Client: The target is the bacterial PTS fructose transporter subunit IIA: MSVLLNTELTNVNAEAADRDQVLTAMAHQLDESGVTNAGFLEALLKREENYPTGLPISGGVAIPHTDPQYVTRDALAVTTLRTPVLFGQMGGSEEDEVSVSVVILMALSNADDHLSMLQNIVKSIQDGDLMKTIRNAAEPEEIVSLVRAMIPSDTEAA

The starting design is a 65-residue minibinder: MSMFERSLELLKKGVSDKELIEILFVYNYLVYYFERDKNASPEEFKEAKEVWDLAKKIEKKRKNQ

Folding the sequences together gives this model.
């Protein structure tokens, strides 16, 4: 299993006014890397609205993703936010929001191929010390190295 | 025993907060995927949805306590 994860898909201390602005910027990066099809952003925003991915753990983490049909190559994009941004809480009601400091956007073309990776990511993001290190990273290379360790198989740099 | 049956048994038995988050994360992904995957059976979607719905209910109760 090979997932694109590199510094061009990584943003350190980004600023954004709201959730949709963060997701738009990250989706643009994925598009520039050639890993998504037309419609990816619209589908991503709609999915996050209907199935929020914010988790109130480790300083606030979101793990947005959308339909595999919009993905041509598996990739992870990562953004740490200088000022937290509100996301809806995963499994919560409409009133439940999470102040998110780290966004891991998953562009995955086939859910069945990545189940163990998804499980390792959710286990890793519950490690408060690891996530604090990610939030405080000054360079994208450090974030790439730390997130690569969350993935149980080889990660391909493009 | 299927992955869905194991998840349901864990939820009914009583899961840790870490286990609950893992189930929520995995099933947030799987429910959306099976609903939209033309190759997924209605049974797969129904089973995944059942796990997802129970996990959400447990999470809500724990937040309100």
């Amino acid at each position: 299993m090979s997932v694109l994860l590199n510094t061009e898909l990584t943003n350190v201390n980004a600023e954004a006014a709201d959730r949709d602005q963060v997701l738009t910027a990250m989706a643009h990066q994925l598009d520039e890397s050639g890993v998504t099809n037309a419609g990816f952003l619209e589908a991503l925003l709609k999915r996050e609205e209907n199935y929020p991915t914010g988790l109130p753990i480790s300083g606030g983490v979101a793990i947005p993703h959308t339909d595999p049909q919009y993905v041509t190559r598996d990739a992870l994009a990562v953004t740490t936010l200088r000022t937290p941004v509100l996301f809806g809480q995963m499994g919560g009601s409409e009133e439940d929001e999470v102040s998110v400091s780290v966004v891991i956007l998953m562009a995955l073309s086939n859910a069945d191929d990545h189940l163990s990776m998804l499980q390792n990511i959710v286990k890793s993001i519950q490690d408060g010390d690891l996530m604090k290190t990610i939030r405080n990273a000054a360079e994208p290379e450090e974030i790439v190295s730390l997130v690569r360790a969350m993935i149980p198989s080889d990660t391909e740099a493009a | 025993m299927s992955m869905f049956e194991r998840s349901l048994e864990l939820l009914k038995k009583g899961v840790s907060d870490k286990e609950l988050i893992e189930i929520l994360f995995v099933y947030n992904y799987l429910v959306y995927y099976f609903e939209r995957d033309k190759n997924a059976s209605p049974e797969e979607f129904k089973e995944a949805k059942e796990v997802w719905d129970l996990a959400k209910k447990i999470e809500k109760k724990r937040k309100n306590q």

Where do they meet?

Consultant: The binder's second helix lies across the target's helical residues L115, L118, V122 and Q126 and loop residues including Y51, L55 and D67. Its third helix meets the target loop containing Q89, M90 and G91. All structures and binding effects here are computed predictions, not laboratory measurements. Each mutant is compared with the template, the best design so far.

Client: Does Y33R in the binder compromise recognition of the target?

Consultant: No, predicted recognition improves greatly, and this becomes the template. Y33 rests against the target's P68 and A111, whereas arginine only grazes P68 and N110. No new bond explains the gain, though the ring may fit poorly there.

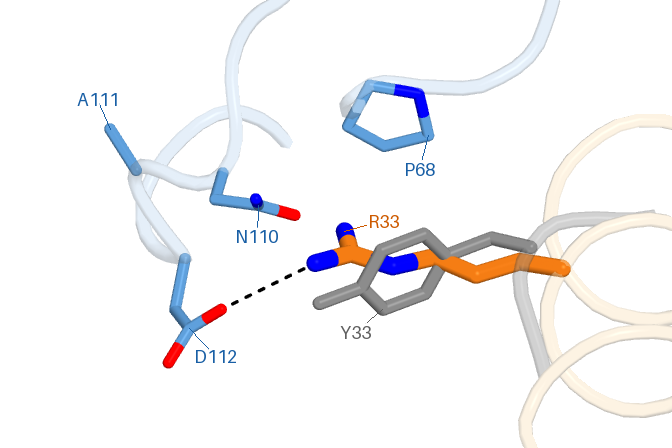
Y33R beside target P68, N110, A111 and D112, with the old side chain gray, the new one orange and target residues blue. Only one of the repeated predictions is pictured each time, with dashes for its possible hydrogen bonds; the text follows the consensus of the predictions, so the two can differ.

Client: Does W52Y make a better or a worse binder?

Consultant: A worse one, by prediction. On the third helix, W52 covers the target's M90 and G91. Tyrosine trades that packing for a hydrogen bond to the G91 backbone, which apparently cannot replace the broad ring.

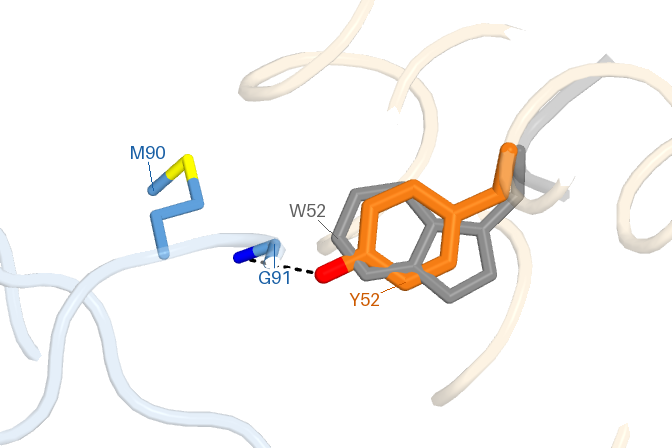
W52Y beside target M90 and G91.

Client: Would the N28L mutant be expected to bind less well than the template?

Consultant: Yes, much weaker binding is predicted. N28, midway along the second helix, hydrogen-bonds to the target's R47 and touches M90. The mutant cannot be placed reliably, perhaps because leucine brings a nonpolar group into polar surroundings.

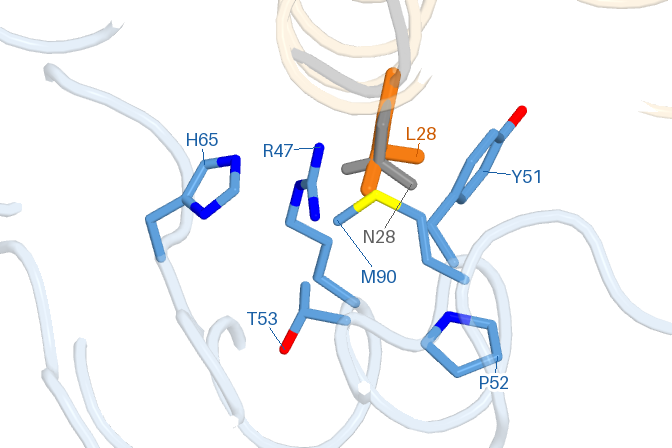
N28L laid onto the template's pose, with target R47, Y51, P52 and M90.

Client: Would you expect I21L to destabilise the complex?

Consultant: Yes, it is predicted to be less stable. Leucine keeps isoleucine's contacts with the target's L55, I57 and Q126 and adds V122. However, the binder loses K18's backbone hydrogen bond to Q126 and V26's contact with L115, so the different branching may shift the helix.

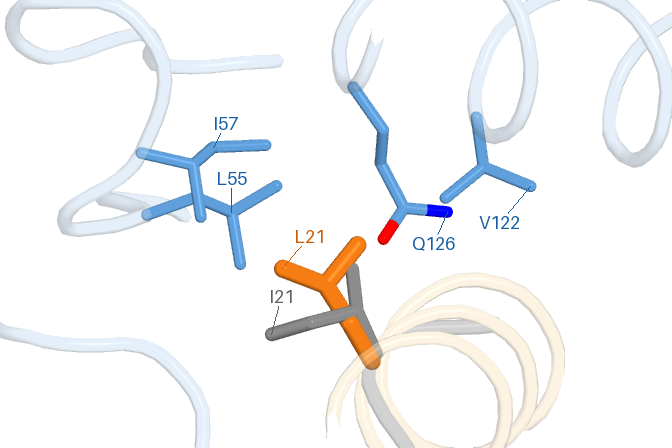
I21L among target L55, I57, V122 and Q126.

Client: Is E35D likely to strengthen binding?

Consultant: No, it is predicted to be neutral, and the template stays. E35 hydrogen-bonds to the target's Y51, which the shorter aspartate scarcely reaches. That bond seems dispensable.

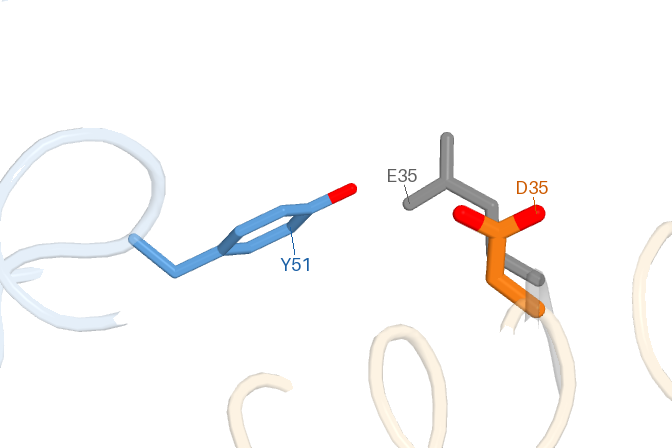
E35D beside target Y51.

Client: Does Y29S compromise recognition?

Consultant: Yes, predicted recognition suffers. Y29 lies against the target's L118, while serine only brushes R47, H65 and L118. The binder's V26 gains contact with Q119, but that probably cannot make up for the space the ring leaves.

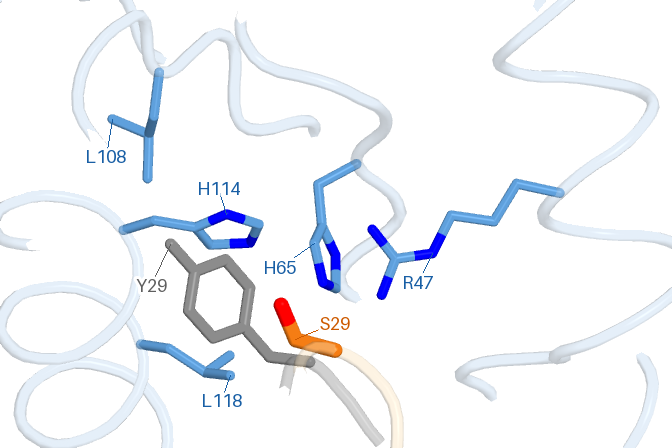
Y29S near target R47, H65, H114 and L118.

Client: Do K18T, V26N and K56N together make a better or a worse binder?

Consultant: A far worse one in the prediction, with no dependable placement. In the template, K18 engages the target's Q126, V26 touches L115 and K56 lies against G91. Putting polar asparagine against leucine could be costly, as could shortening either lysine, but the effects cannot be separated.

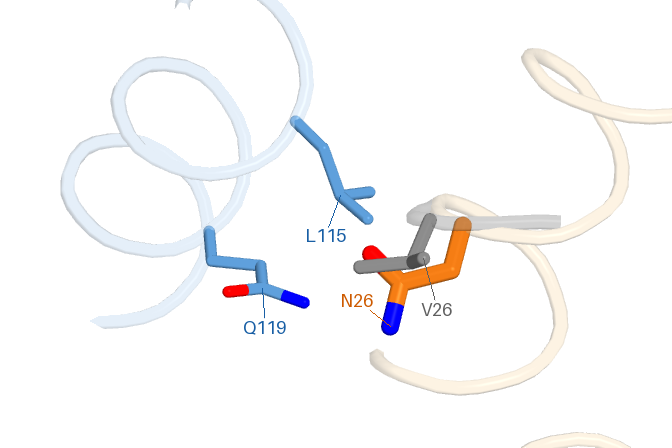
V26N beside target L115 and Q119.

Client: Would a mutant combining I21K, E22K and E35M be expected to bind less well?

Consultant: Yes, far weaker binding is predicted, and the pose is uncertain. The template's I21 sits against the target's L55 and I57, E22 against V122, and E35 bonds to Y51. A charge facing that hydrophobic pair is a plausible cause, though no mutant isolates it.

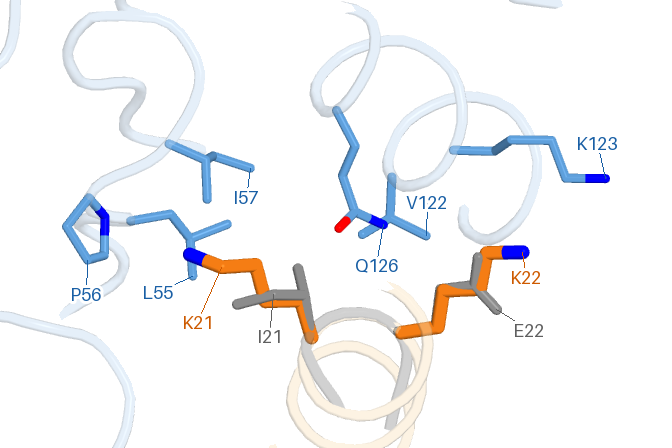
I21K and E22K laid onto the template's pose, with target L55, I57, V122, K123 and Q126.

Client: Would you expect K18N to destabilise the complex?

Consultant: Yes, the predicted loss is large. Asparagine still touches the target's Q126, but the backbone hydrogen bond disappears. Lysine's length or charge may help seat this end of the helix.

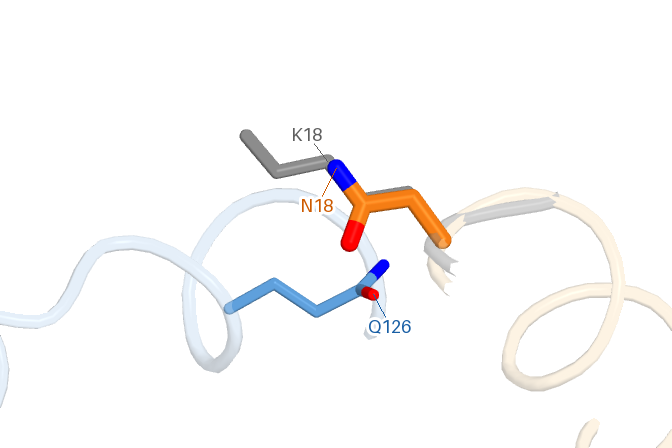
K18N beside target Q126.

Client: Are D17G, L24F and K60I together likely to strengthen binding?

Consultant: No, they are predicted to weaken it greatly. Glycine loses D17's faint contact with the target's Q126, and position 60 has no lasting target contact either way. F24 presses against M90 and G91, where leucine only skims M90. Crowding or a glycine-loosened helix could be responsible, but the contacts don't settle it.

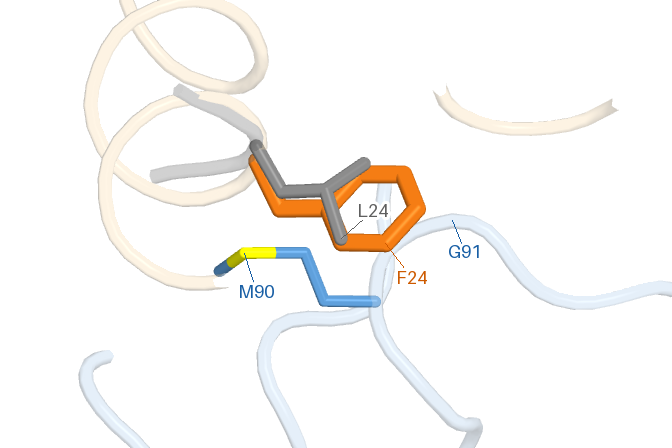
L24F beside target M90 and G91.

Client: Does F25A compromise recognition?

Consultant: No, predicted recognition improves greatly, and this is the new template. F25 contacts the target's I63, M90, M106, L118 and V122, and alanine keeps only M90 and V122. Yet the binder's V26 now reaches Q119, while Y29 meets H114 and hydrogen-bonds to the A111 backbone. The bulky ring may prevent its neighbours from settling against the target.

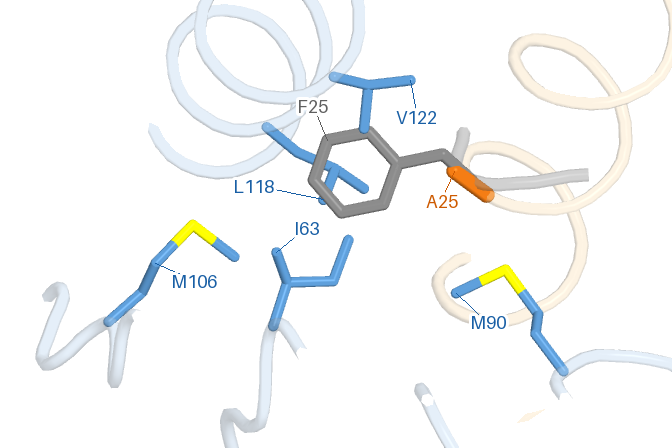
F25A among target I63, M90, M106, L118 and V122.

Client: Does N28Q make a better or a worse binder?

Consultant: Neither; predicted binding stays comparable, so the template stands. Glutamine gives up the hydrogen bonds to the target's R47, but keeps the M90 contact and the bond this template makes to the P52 backbone. It also meets Y51, and the binder's A25 gains L118. Either amide seems to serve.

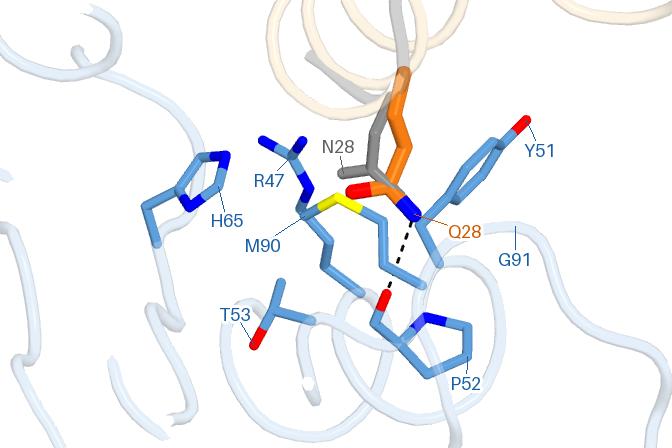
N28Q near target R47, Y51, P52 and M90.

Client: With A25 in place, would the N28L mutant be expected to bind less well?

Consultant: Yes, much weaker binding is predicted, again without a trustworthy pose. Leucine's side chain cannot hydrogen-bond to the target's R47 or P52. Since glutamine manages without R47, the need appears to be for a polar group, whichever partner it finds.

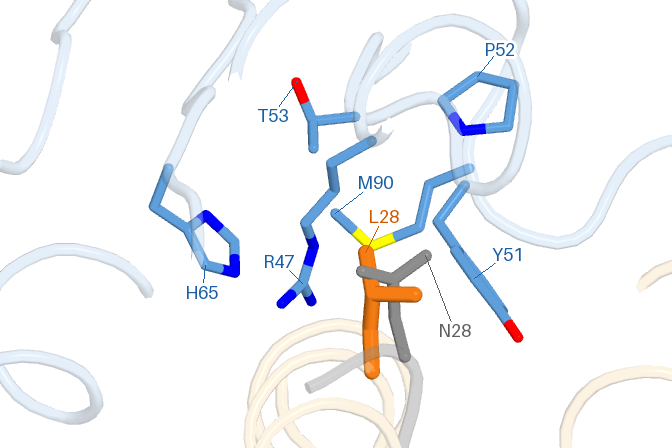
N28L near target R47, Y51, P52 and M90.

Client: Would you expect Y32L to destabilise the complex?

Consultant: Yes, lower stability is expected. Y32 lies against the target's R47, Y51 and D67 and hydrogen-bonds to D67. Leucine keeps R47 and Y51 but loses D67, and the binder's E35 loses its bond to Y51. Tyrosine's reach and hydroxyl probably suit this polar patch.

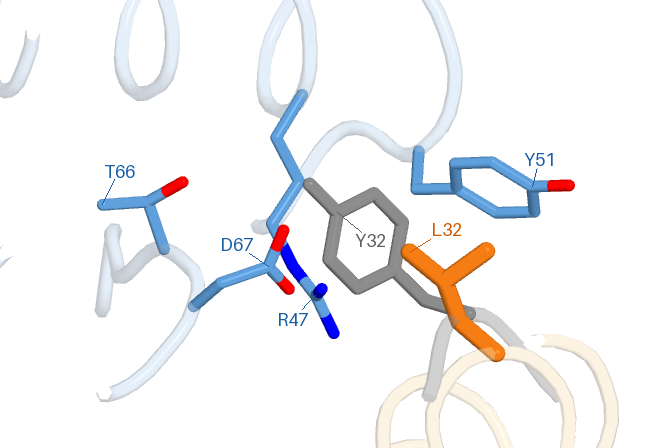
Y32L near target R47, Y51, T66 and D67.

Client: Are N28Q, E59L and K63Q together likely to strengthen binding?

Consultant: Yes, stronger binding is predicted, and all three enter the template. Q28 behaves as before, with A25 again reaching the target's L118. On the third helix, L59 trades a hydrogen bond to Q89 for packing against G91, and Q63 keeps a bond to Q89 but loses the salt bridge with D96. N28Q alone is neutral, so the gain presumably involves the third helix, though neither mutation there can be credited individually.

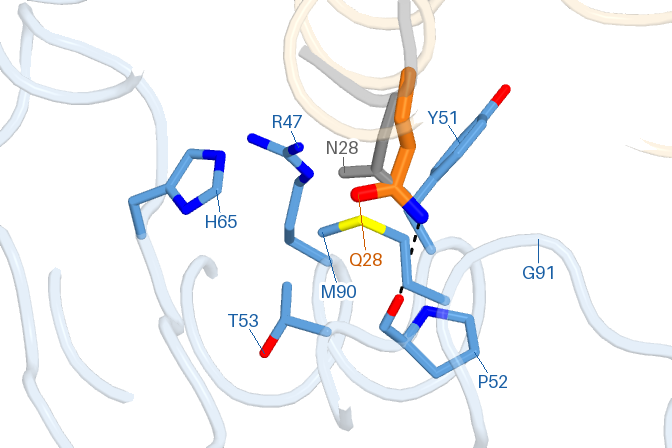
N28Q near target R47, Y51, P52, M90 and G91.

Client: Do M3L, K38G and W52F together compromise recognition?

Consultant: Yes, predicted recognition declines. Position 3 loses a faint touch on the target's L115, and loop position 38 stays out of contact. F52 still meets G91, as tryptophan does. The binder's L24 gains G91 and Q28 bonds to the Y51 backbone, but A25 loses L118, Q28 loses M90 and L59 loses G91. A smaller ring at 52 may loosen the fit, in keeping with W52Y, but it is not isolated here.

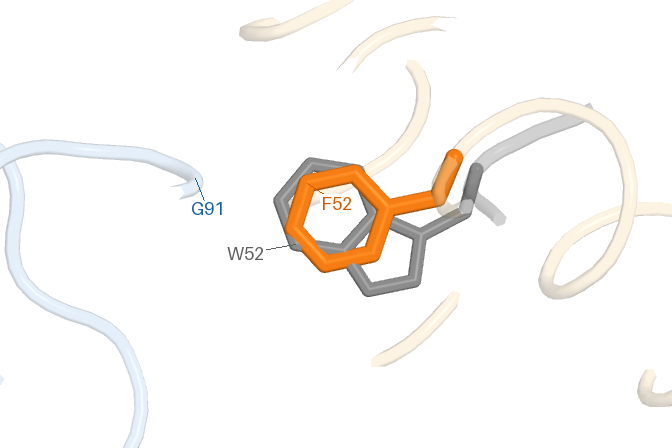
W52F beside target G91.

Client: Do E22L, R33M and E35P together make a better or a worse binder?

Consultant: Neither; the prediction is comparable, and the template stays. L22 keeps the target's V122 and K123 and adds Q119. M33 grazes R47 and P68 instead of A111, P35 loses the Y51 bond, and the binder's Q28 loses M90. These positions look tolerant, although gains and losses could cancel.

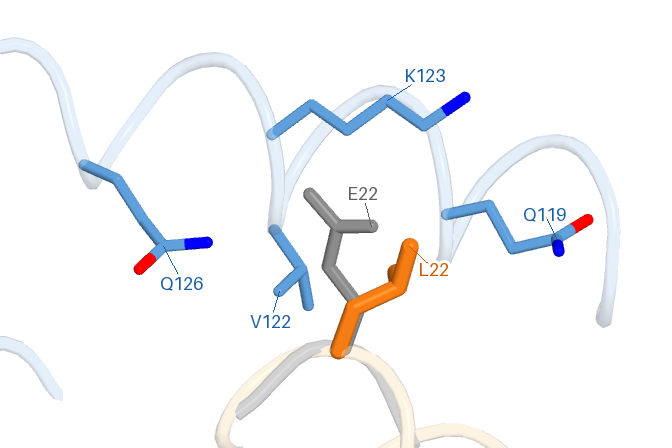
E22L near target Q119, V122, K123 and Q126.

Client: Would the K18R mutant be expected to bind less well?

Consultant: No, comparable binding is predicted, so K18 stays. Arginine preserves both the packing and the backbone hydrogen bond with the target's Q126. Unlike asparagine, it is long and positive, which may be what this position needs.

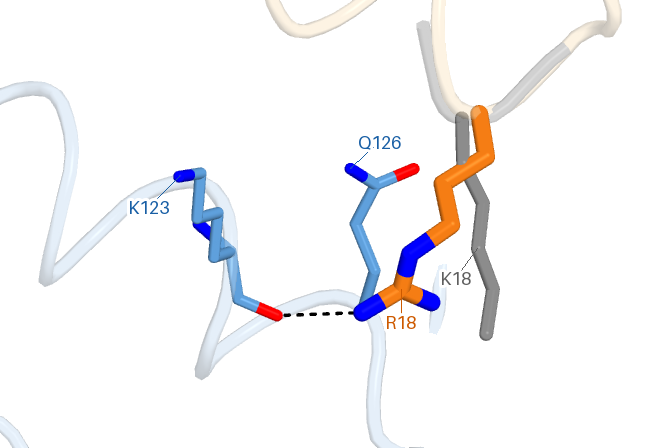
K18R beside target K123 and Q126.

Client: Which design comes out best overall?

Consultant: The one carrying F25A, N28Q, Y33R, E59L and K63Q. It has a confidently modelled interface and is predicted to bind far better than the start.

Its sequence is: MSMFERSLELLKKGVSDKELIEILAVYQYLVYRFERDKNASPEEFKEAKEVWDLAKKILKKRQNQ

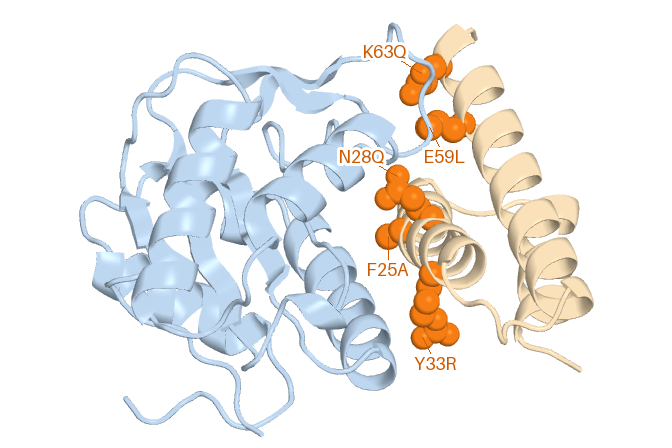
The final complex, with the target pale blue, the binder pale orange and side chains that differ from the start as orange spheres.

Client: What does this target want from a binder?

Consultant: The predictions favor a closely seated second helix. That means lysine or arginine at binder position 18 by the target's Q126, isoleucine at 21 against L55 and I57, and small alanine at 25 by M90 and V122. They favor an amide at 28 near P52, and tyrosines at 29 and 32 reaching L118 and D67. On the third helix, they favor tryptophan at 52 over G91, with L59 and Q63 supported only as part of a combination. Positions 22 and 35 appear more forgiving.

They argue against rings at 25 and 33, leucine at 21, 28 or 32, asparagine at 18, and smaller side chains at 29 and 52. Extra contacts alone do not reliably improve predicted binding, and removing bulk can help when it lets neighbouring residues reach the target.